# Minibinder interface with a Lactobacillaceae oligopeptide ABC transporter periplasmic protein

This site asks a binder to handle two kinds of chemistry at once. The target, the periplasmic protein of a Lactobacillaceae oligopeptide ABC transporter, presents a greasy N-terminal helix beside a patch of tyrosine, asparagine and serine. A partner has to cover the hydrocarbon while satisfying any polar groups it buries. All structures and outcomes here are model predictions, untested by experiment.

Target sequence: MKTQQKWLVVAAAALTFVLTACGTQSSKDSSSSSKQQVWHRMEADVLQTLDPSKASEGVSGQAIIDTMNGLYKYYGHDLQPAMATKIVKPTNNGLTYTFTLRNAKWSDGTPVTAQDFVFAWQRTVDPATKSTQANMYSGIKNADDIRAGKKPATDLGIKAINDKTLEVTLEHPIPYFNSLLNNVAFFPQPAKKVKAWGAKYGTKSQLYFVERRF

Starting binder, 94 residues in four helices: SYFMILNMLQNFVIIVANKSEGIEDDEEIEERMLDVLKNDFGIDISDPRAKRLVKKVMRFMEMLKNPESLSFDELMQLREEIIEDFAKLLEANQ

Each mutant is built from and compared with the parent sequence, the best design up to that point. Residues belong to the binder unless labelled as the target's.

## The target's N-terminal helix and the end of binder helix 1

If the binder takes on A17Q + L64W, its engagement with the target will likely be impaired. In the parent sequence, A17 rests against target L8 and its backbone hydrogen-bonds to target Q5, while L64 on helix 3 covers target W7, V10, A11 and A14. Both replacements are bulkier and may crowd the target helix, but the mutant has no reliable pose to show this.

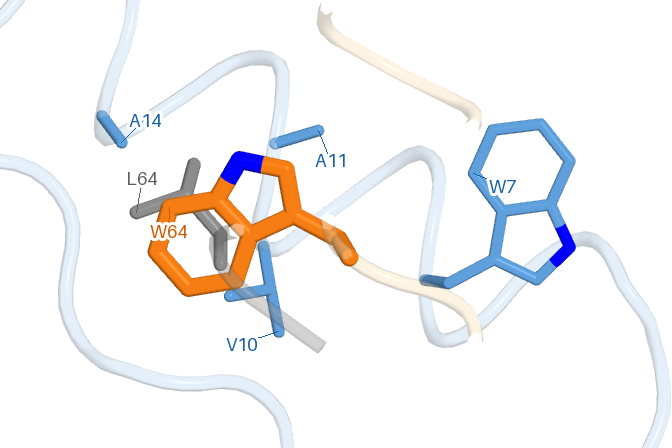
L64W beside target W7, V10, A11 and A14, with the old side chain gray, the new one orange and target residues blue. Throughout, dashed lines are the polar contacts of just the one model drawn; the text counts only contacts that most of the models share.

Following N18Y + I23V, the binder is predicted to bind more tightly. N18 touches target Y74 and hydrogen-bonds to target N182; the tyrosine lies across both and bonds to target N183 instead. Loop residue 23 leaves target H77 and only grazes target Q4. The ring's broader coverage may explain the gain, though neither mutation is tested alone. Both carry forward.

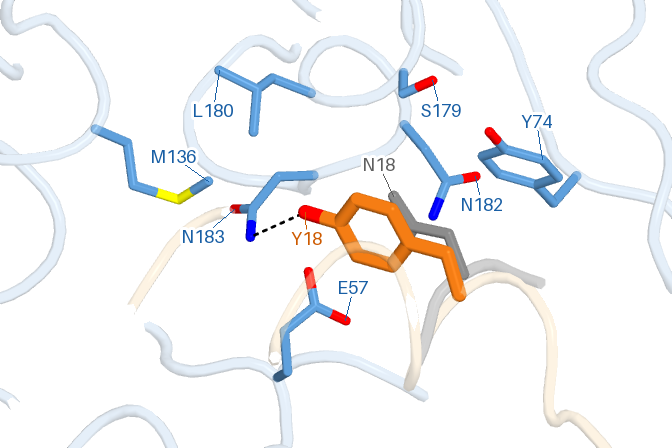
N18Y among target Y74, N182 and N183.

The prediction for Y18D + E24D is a large loss. The mutations remove the ring from target Y74, N182 and N183 and shorten the loop residue that meets target T3 and Q4. No dependable complex emerges, so the cause stays open.

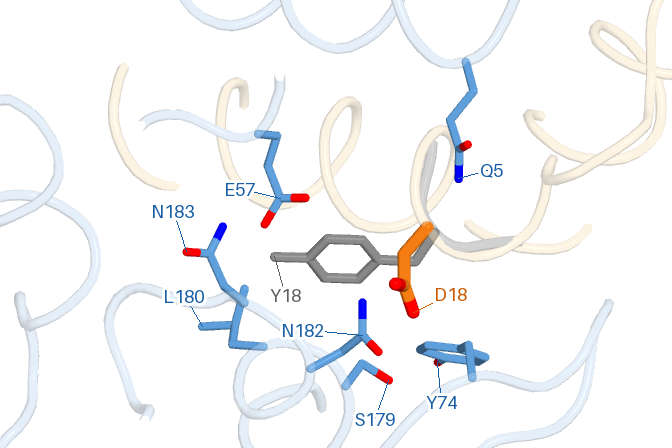
Y18D, laid onto the earlier design's pose, near target Y74, N182 and N183.

The set V23S + M61N + I82V is computed to fall far short of the parent sequence, and its placement is uncertain. M61 ordinarily packs against target W7 and L8, and I82 against target L15, whereas V23 has little contact. A polar amide and a shorter branch plausibly weaken the hydrophobic cover over this helix.

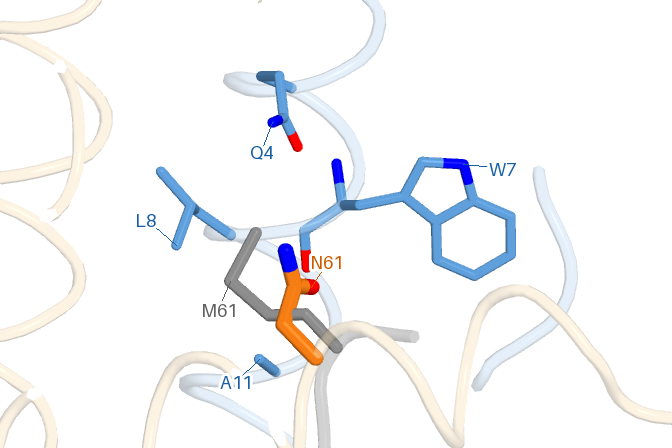
M61N facing target W7 and L8.

## The edges of helix 1 and the contact with target W39

With M4R + N7Q + M8H, engagement will likely be enhanced. N7 only skims target N135 and S138, but the longer glutamine reaches both and hydrogen-bonds to N135. H8 keeps methionine's contact with target Y176 and adds a hydrogen bond to it. Position 4 has no lasting contact before or after. Polar groups that find partners appear to suit this edge, and all three mutations are kept.

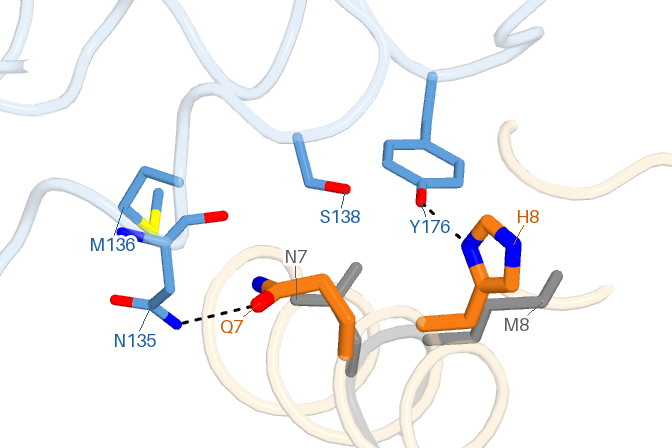
N7Q and M8H beside target N135, S138 and Y176.

Following L6R + K19M + L70T, binding is expected to tighten. M19 lies on target Y74 and H77 as lysine did, now without a charge, which may suit these rings. R6 stays peripheral, and T70 keeps target W39 while losing target K35. Elsewhere, D35 gains a hydrogen bond to target H77, E24 gains one to the backbone of target Q4, and D40 meets target Y176. The three mutations enter the parent sequence together.

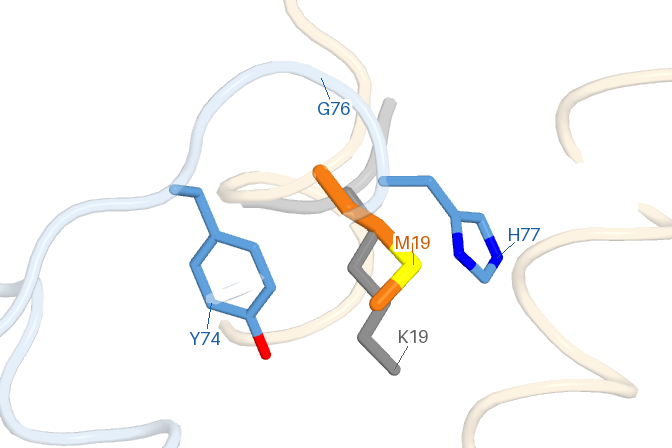
K19M against target Y74 and H77.

For Q7L + M61F + F72Y, the computed verdict is a loss. L7 only brushes target S138, where glutamine packed. F61 keeps target W7 and L8 and adds target Q4, but V16 comes off target L8, perhaps displaced by the rigid ring. Y72 on helix 4 holds target V38 and W39 yet loses target M42, so its hydroxyl may fit this nonpolar patch poorly.

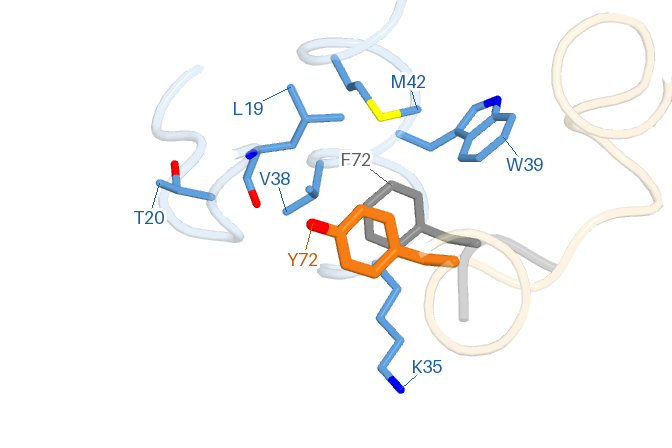
F72Y near target V38, W39 and M42.

The set Y18D + E24D + A87R is predicted to outperform the parent sequence and is carried forward. D18 still touches target Y74 and hydrogen-bonds to both target N182 and N183, whose amides are natural donors for a carboxylate. Q7 picks up a bond to the backbone of target N135. D24 gives up its hydrogen bonds to target Q4, and R87 makes no sustained contact.

The same two aspartates did very badly earlier. The difference must involve A87R or the mutations adopted in between, and the contacts do not say which.

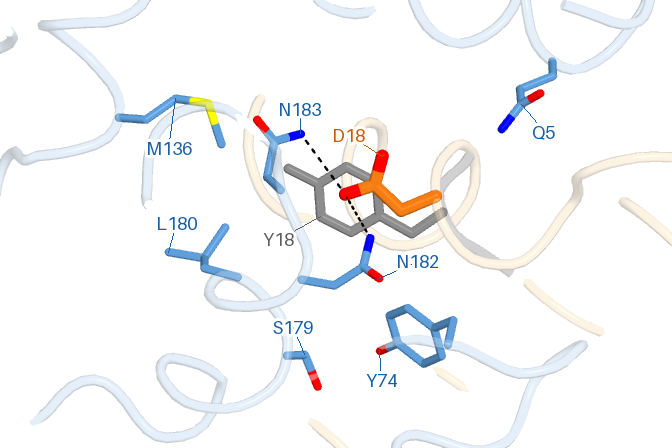
Y18D with target Y74, N182 and N183.

## Around target L15, Y176 and H77

If the binder takes on D26G + F60H + R79Q, engagement will likely be severely impaired. Glycine forfeits the hydrogen bond from D26 to target Q4, and the more polar H60 keeps target A11 and L15 but loses target A14. R79 bonds to the backbone of target L15 and F17, where the helix ends; the shorter glutamine bonds to that of target A14 instead. Arginine's reach and charge probably suit the exposed carbonyls better.

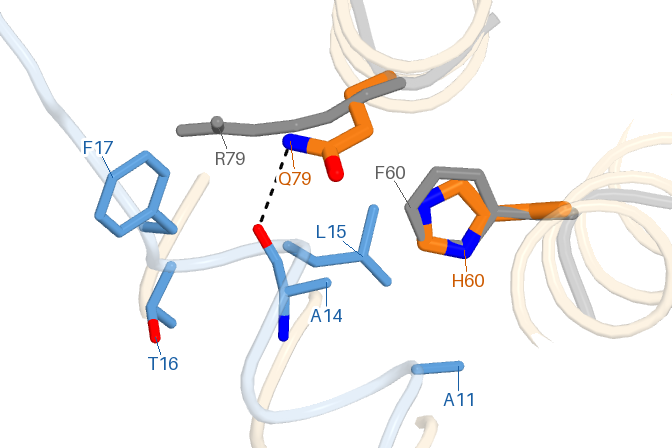
R79Q and F60H along target A11, A14, L15 and F17.

After I15L + M19K + D40E, the binder is expected to bind far less tightly. Leucine meets the same target Y176, S179 and L180 as isoleucine. K19 loses target H77. E40 keeps the hydrogen bond to target S179 and adds one to target Y74, but leaves target Y176. Losing contact with these two rings may outweigh the extra bond.

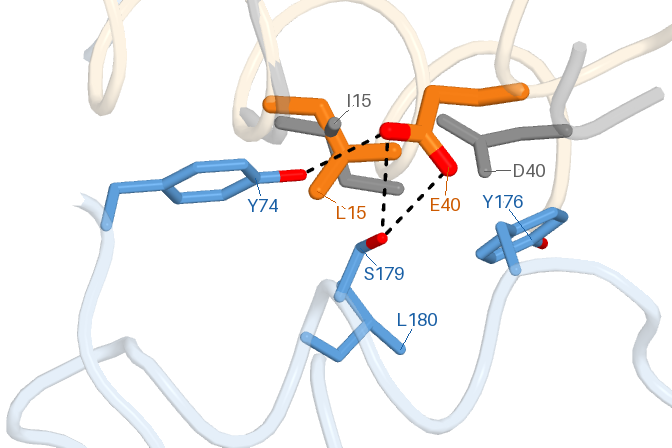
I15L and D40E near target Y74, Y176, S179 and L180.

The modelled result of R4D + N11L + G22N is a heavy loss, with no trustworthy pose. R4 and G22 are marginal contacts, whereas N11 hydrogen-bonds to target Y176 and packs against it and target L180. Leucine cannot make that bond, which makes it a suspect, although the charge reversal or the loss of a flexible loop glycine could also matter.

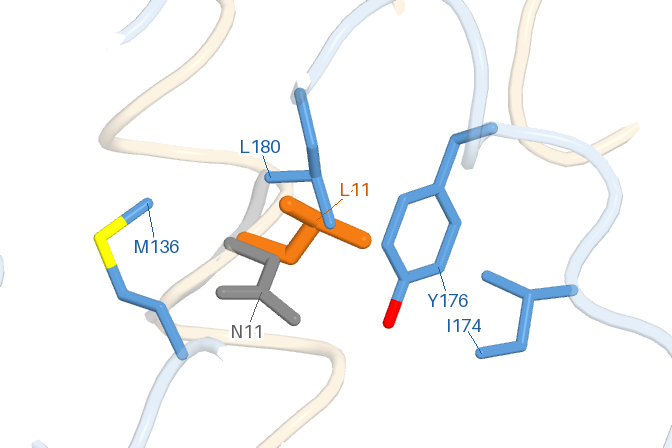
N11L, laid onto the earlier design's pose, next to target Y176 and L180.

The set R6L + M19K + D24E is computed to rank far below the parent sequence. L6 gains packing on target T16, and E24 restores hydrogen bonds to target T3 and Q4. However, K19 again loses target H77, and D40 slips off target Y176. Both mutants that revert position 19 share these losses, suggesting that methionine helps seat this region.

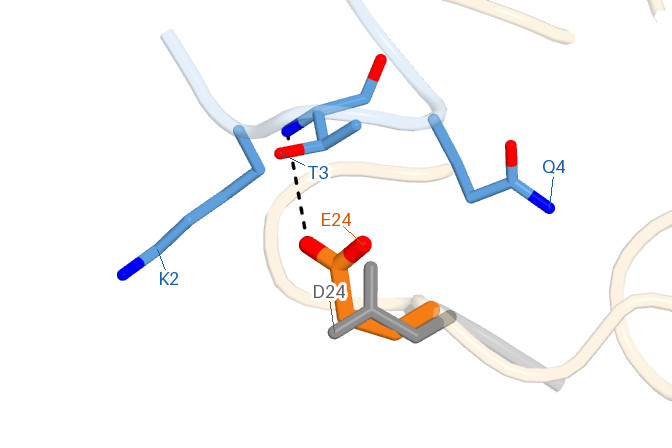
D24E beside target K2, T3 and Q4.

## The middle of helix 1 and its neighbours

With Q10T + N11E + E21L, engagement will likely be greatly impaired. Q10 links two parts of the site by hydrogen-bonding to target T16 and N135, a span probably beyond threonine. E11 would put a charge against target Y176 and L180, while E21 hardly meets the target. The mutant cannot be placed with confidence, so these remain inferences from the parent sequence.

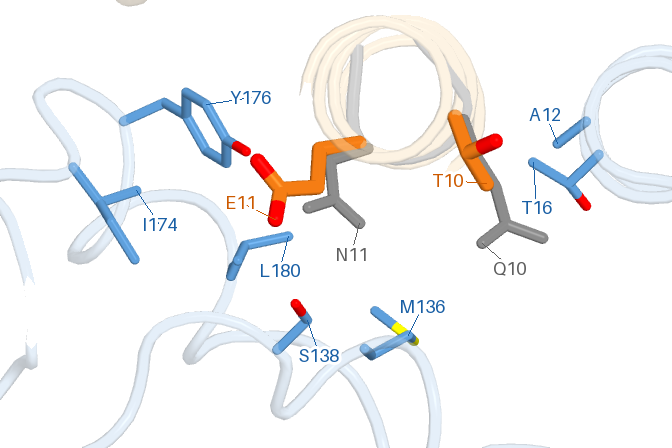
Q10T and N11E, laid onto the earlier design's pose, near target T16, Y176 and L180.

Following I15M + V23S + D40L, predicted binding is much weaker. M15 retains contact with target Y176, S179 and L180, and S23 remains at the fringe. L40 still touches target Y176 but cannot hydrogen-bond to target S179. That bond may matter, though it cannot be the only requirement, since the earlier E40 mutant kept it and also did badly.

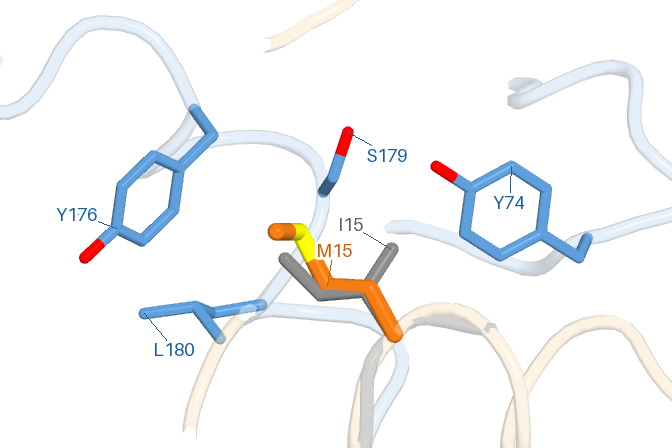
I15M against target Y176, S179 and L180.

For D26T + F41R + I82L, the predicted verdict is a steep loss. The mutations alter the hydrogen-bond partner of target Q4, replace the ring against target Y176 with a charged chain, and reshape the contact with target L15. Lost aromatic packing is a plausible cause, but no convincing pose is available to check it.

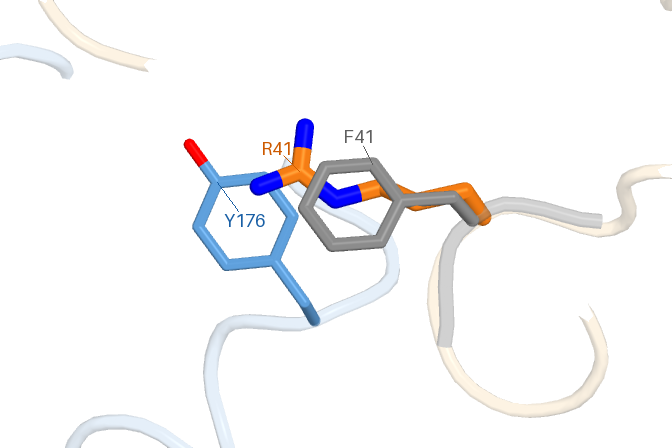
F41R, laid onto the earlier design's pose, beside target Y176.

The set R6K + V13Q + D18E is expected to underperform the parent sequence by a wide margin. K6 packs on target T16. Q13 trades valine's packing on target L8 for a bond to its backbone, placing an amide against target A11 and A12. E18 keeps the hydrogen bond to target N183 but loses the one to target N182. Polar bulk on a greasy surface and an overlong acid could both contribute.

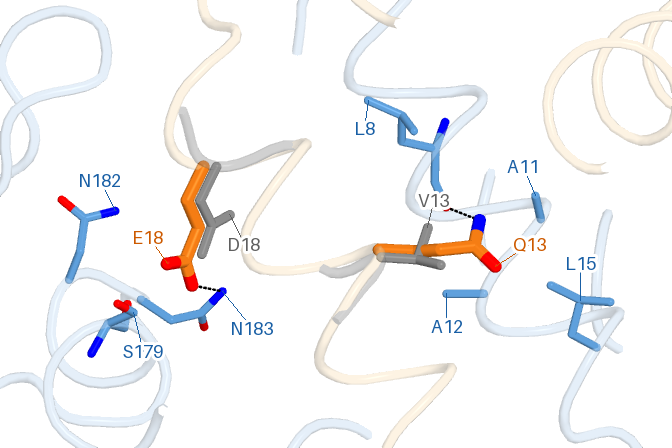
D18E and V13Q near target N182, N183, L8 and A12.

## Along target W7 and L8

If the binder takes on E21D + L64E + I83T, engagement will likely be sharply reduced, and the model finds no firm pose. E21 and I83 touch the target only lightly. L64 sits on target W7, V10, A11 and A14, a nonpolar surface where a carboxylate would be costly to bury.

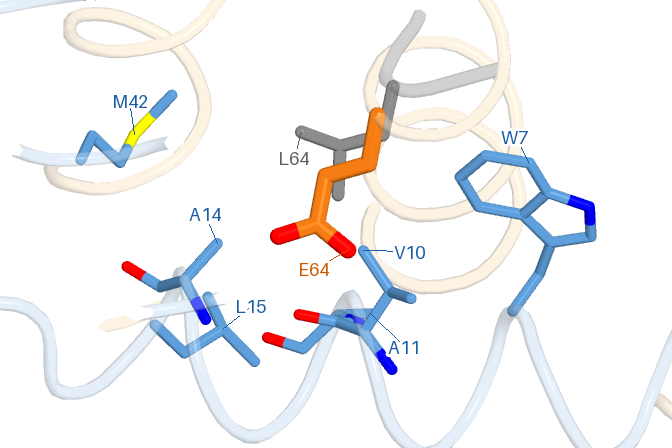
L64E, laid onto the earlier design's pose, facing target W7, V10, A11 and A14.

Following A17V + F41M + L75M, the binder is predicted to bind much less tightly, with its position unresolved. All three stay hydrophobic, so shape may be the issue. Valine adds branching where A17 approaches target Q5 and L8, and flexible methionines replace F41 on target Y176 and L75 on target W39.

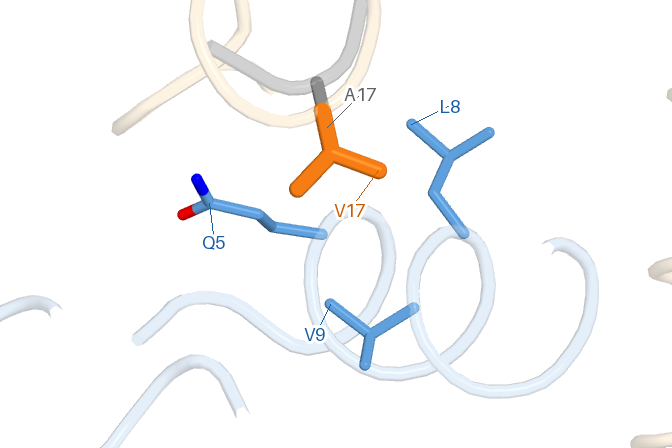
A17V next to target Q5, L8 and V9.

## The interface as a whole

The best design is the mutant made with Y18D + E24D + A87R. It also carries M4R, L6R, N7Q, M8H, K19M, I23V and L70T. It is predicted to bind far better than the start, with a confidently modelled interface.

Final sequence: SYFRIRQHLQNFVIIVADMSEGVDDDEEIEERMLDVLKNDFGIDISDPRAKRLVKKVMRFMEMLKNPESTSFDELMQLREEIIEDFRKLLEANQ

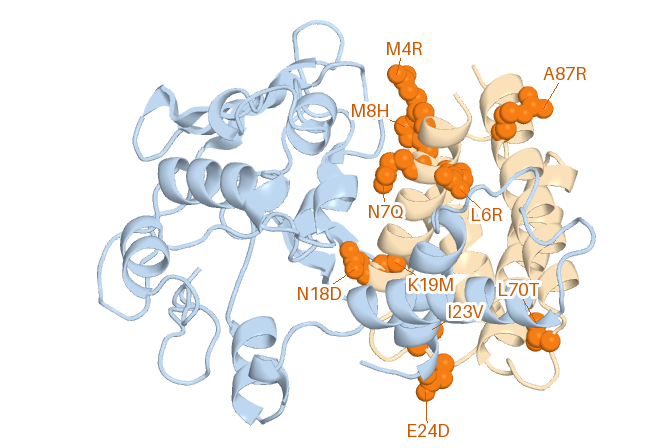
The final complex, with the target pale blue, the binder pale orange and side chains that differ from the start as orange spheres.

The predictions favor close hydrophobic cover of the target's N-terminal helix by V13, F60, M61, L64 and I82, with a small residue at 17. D26 bonds to target Q4 near one end, and R79 to the backbone at the other. F72 and L75 extend the nonpolar contact to target W39.

On the polar patch, they favor side chains of matching reach: Q7 and Q10 toward target N135, H8 and N11 toward target Y176, D40 toward target S179, and D18 toward target N182 and N183. I15 and F41 pack on target Y176, and uncharged M19 on target Y74 and H77.

The changes to avoid are polar or charged groups on the greasy helix, extra bulk at 17 or 64, lysine at 19, and the loss of hydrogen-bonding amides at 10 and 11. Because every mutant combines several mutations, these preferences are inferences, and the two outcomes of Y18D + E24D show how strongly they can depend on the rest of the sequence.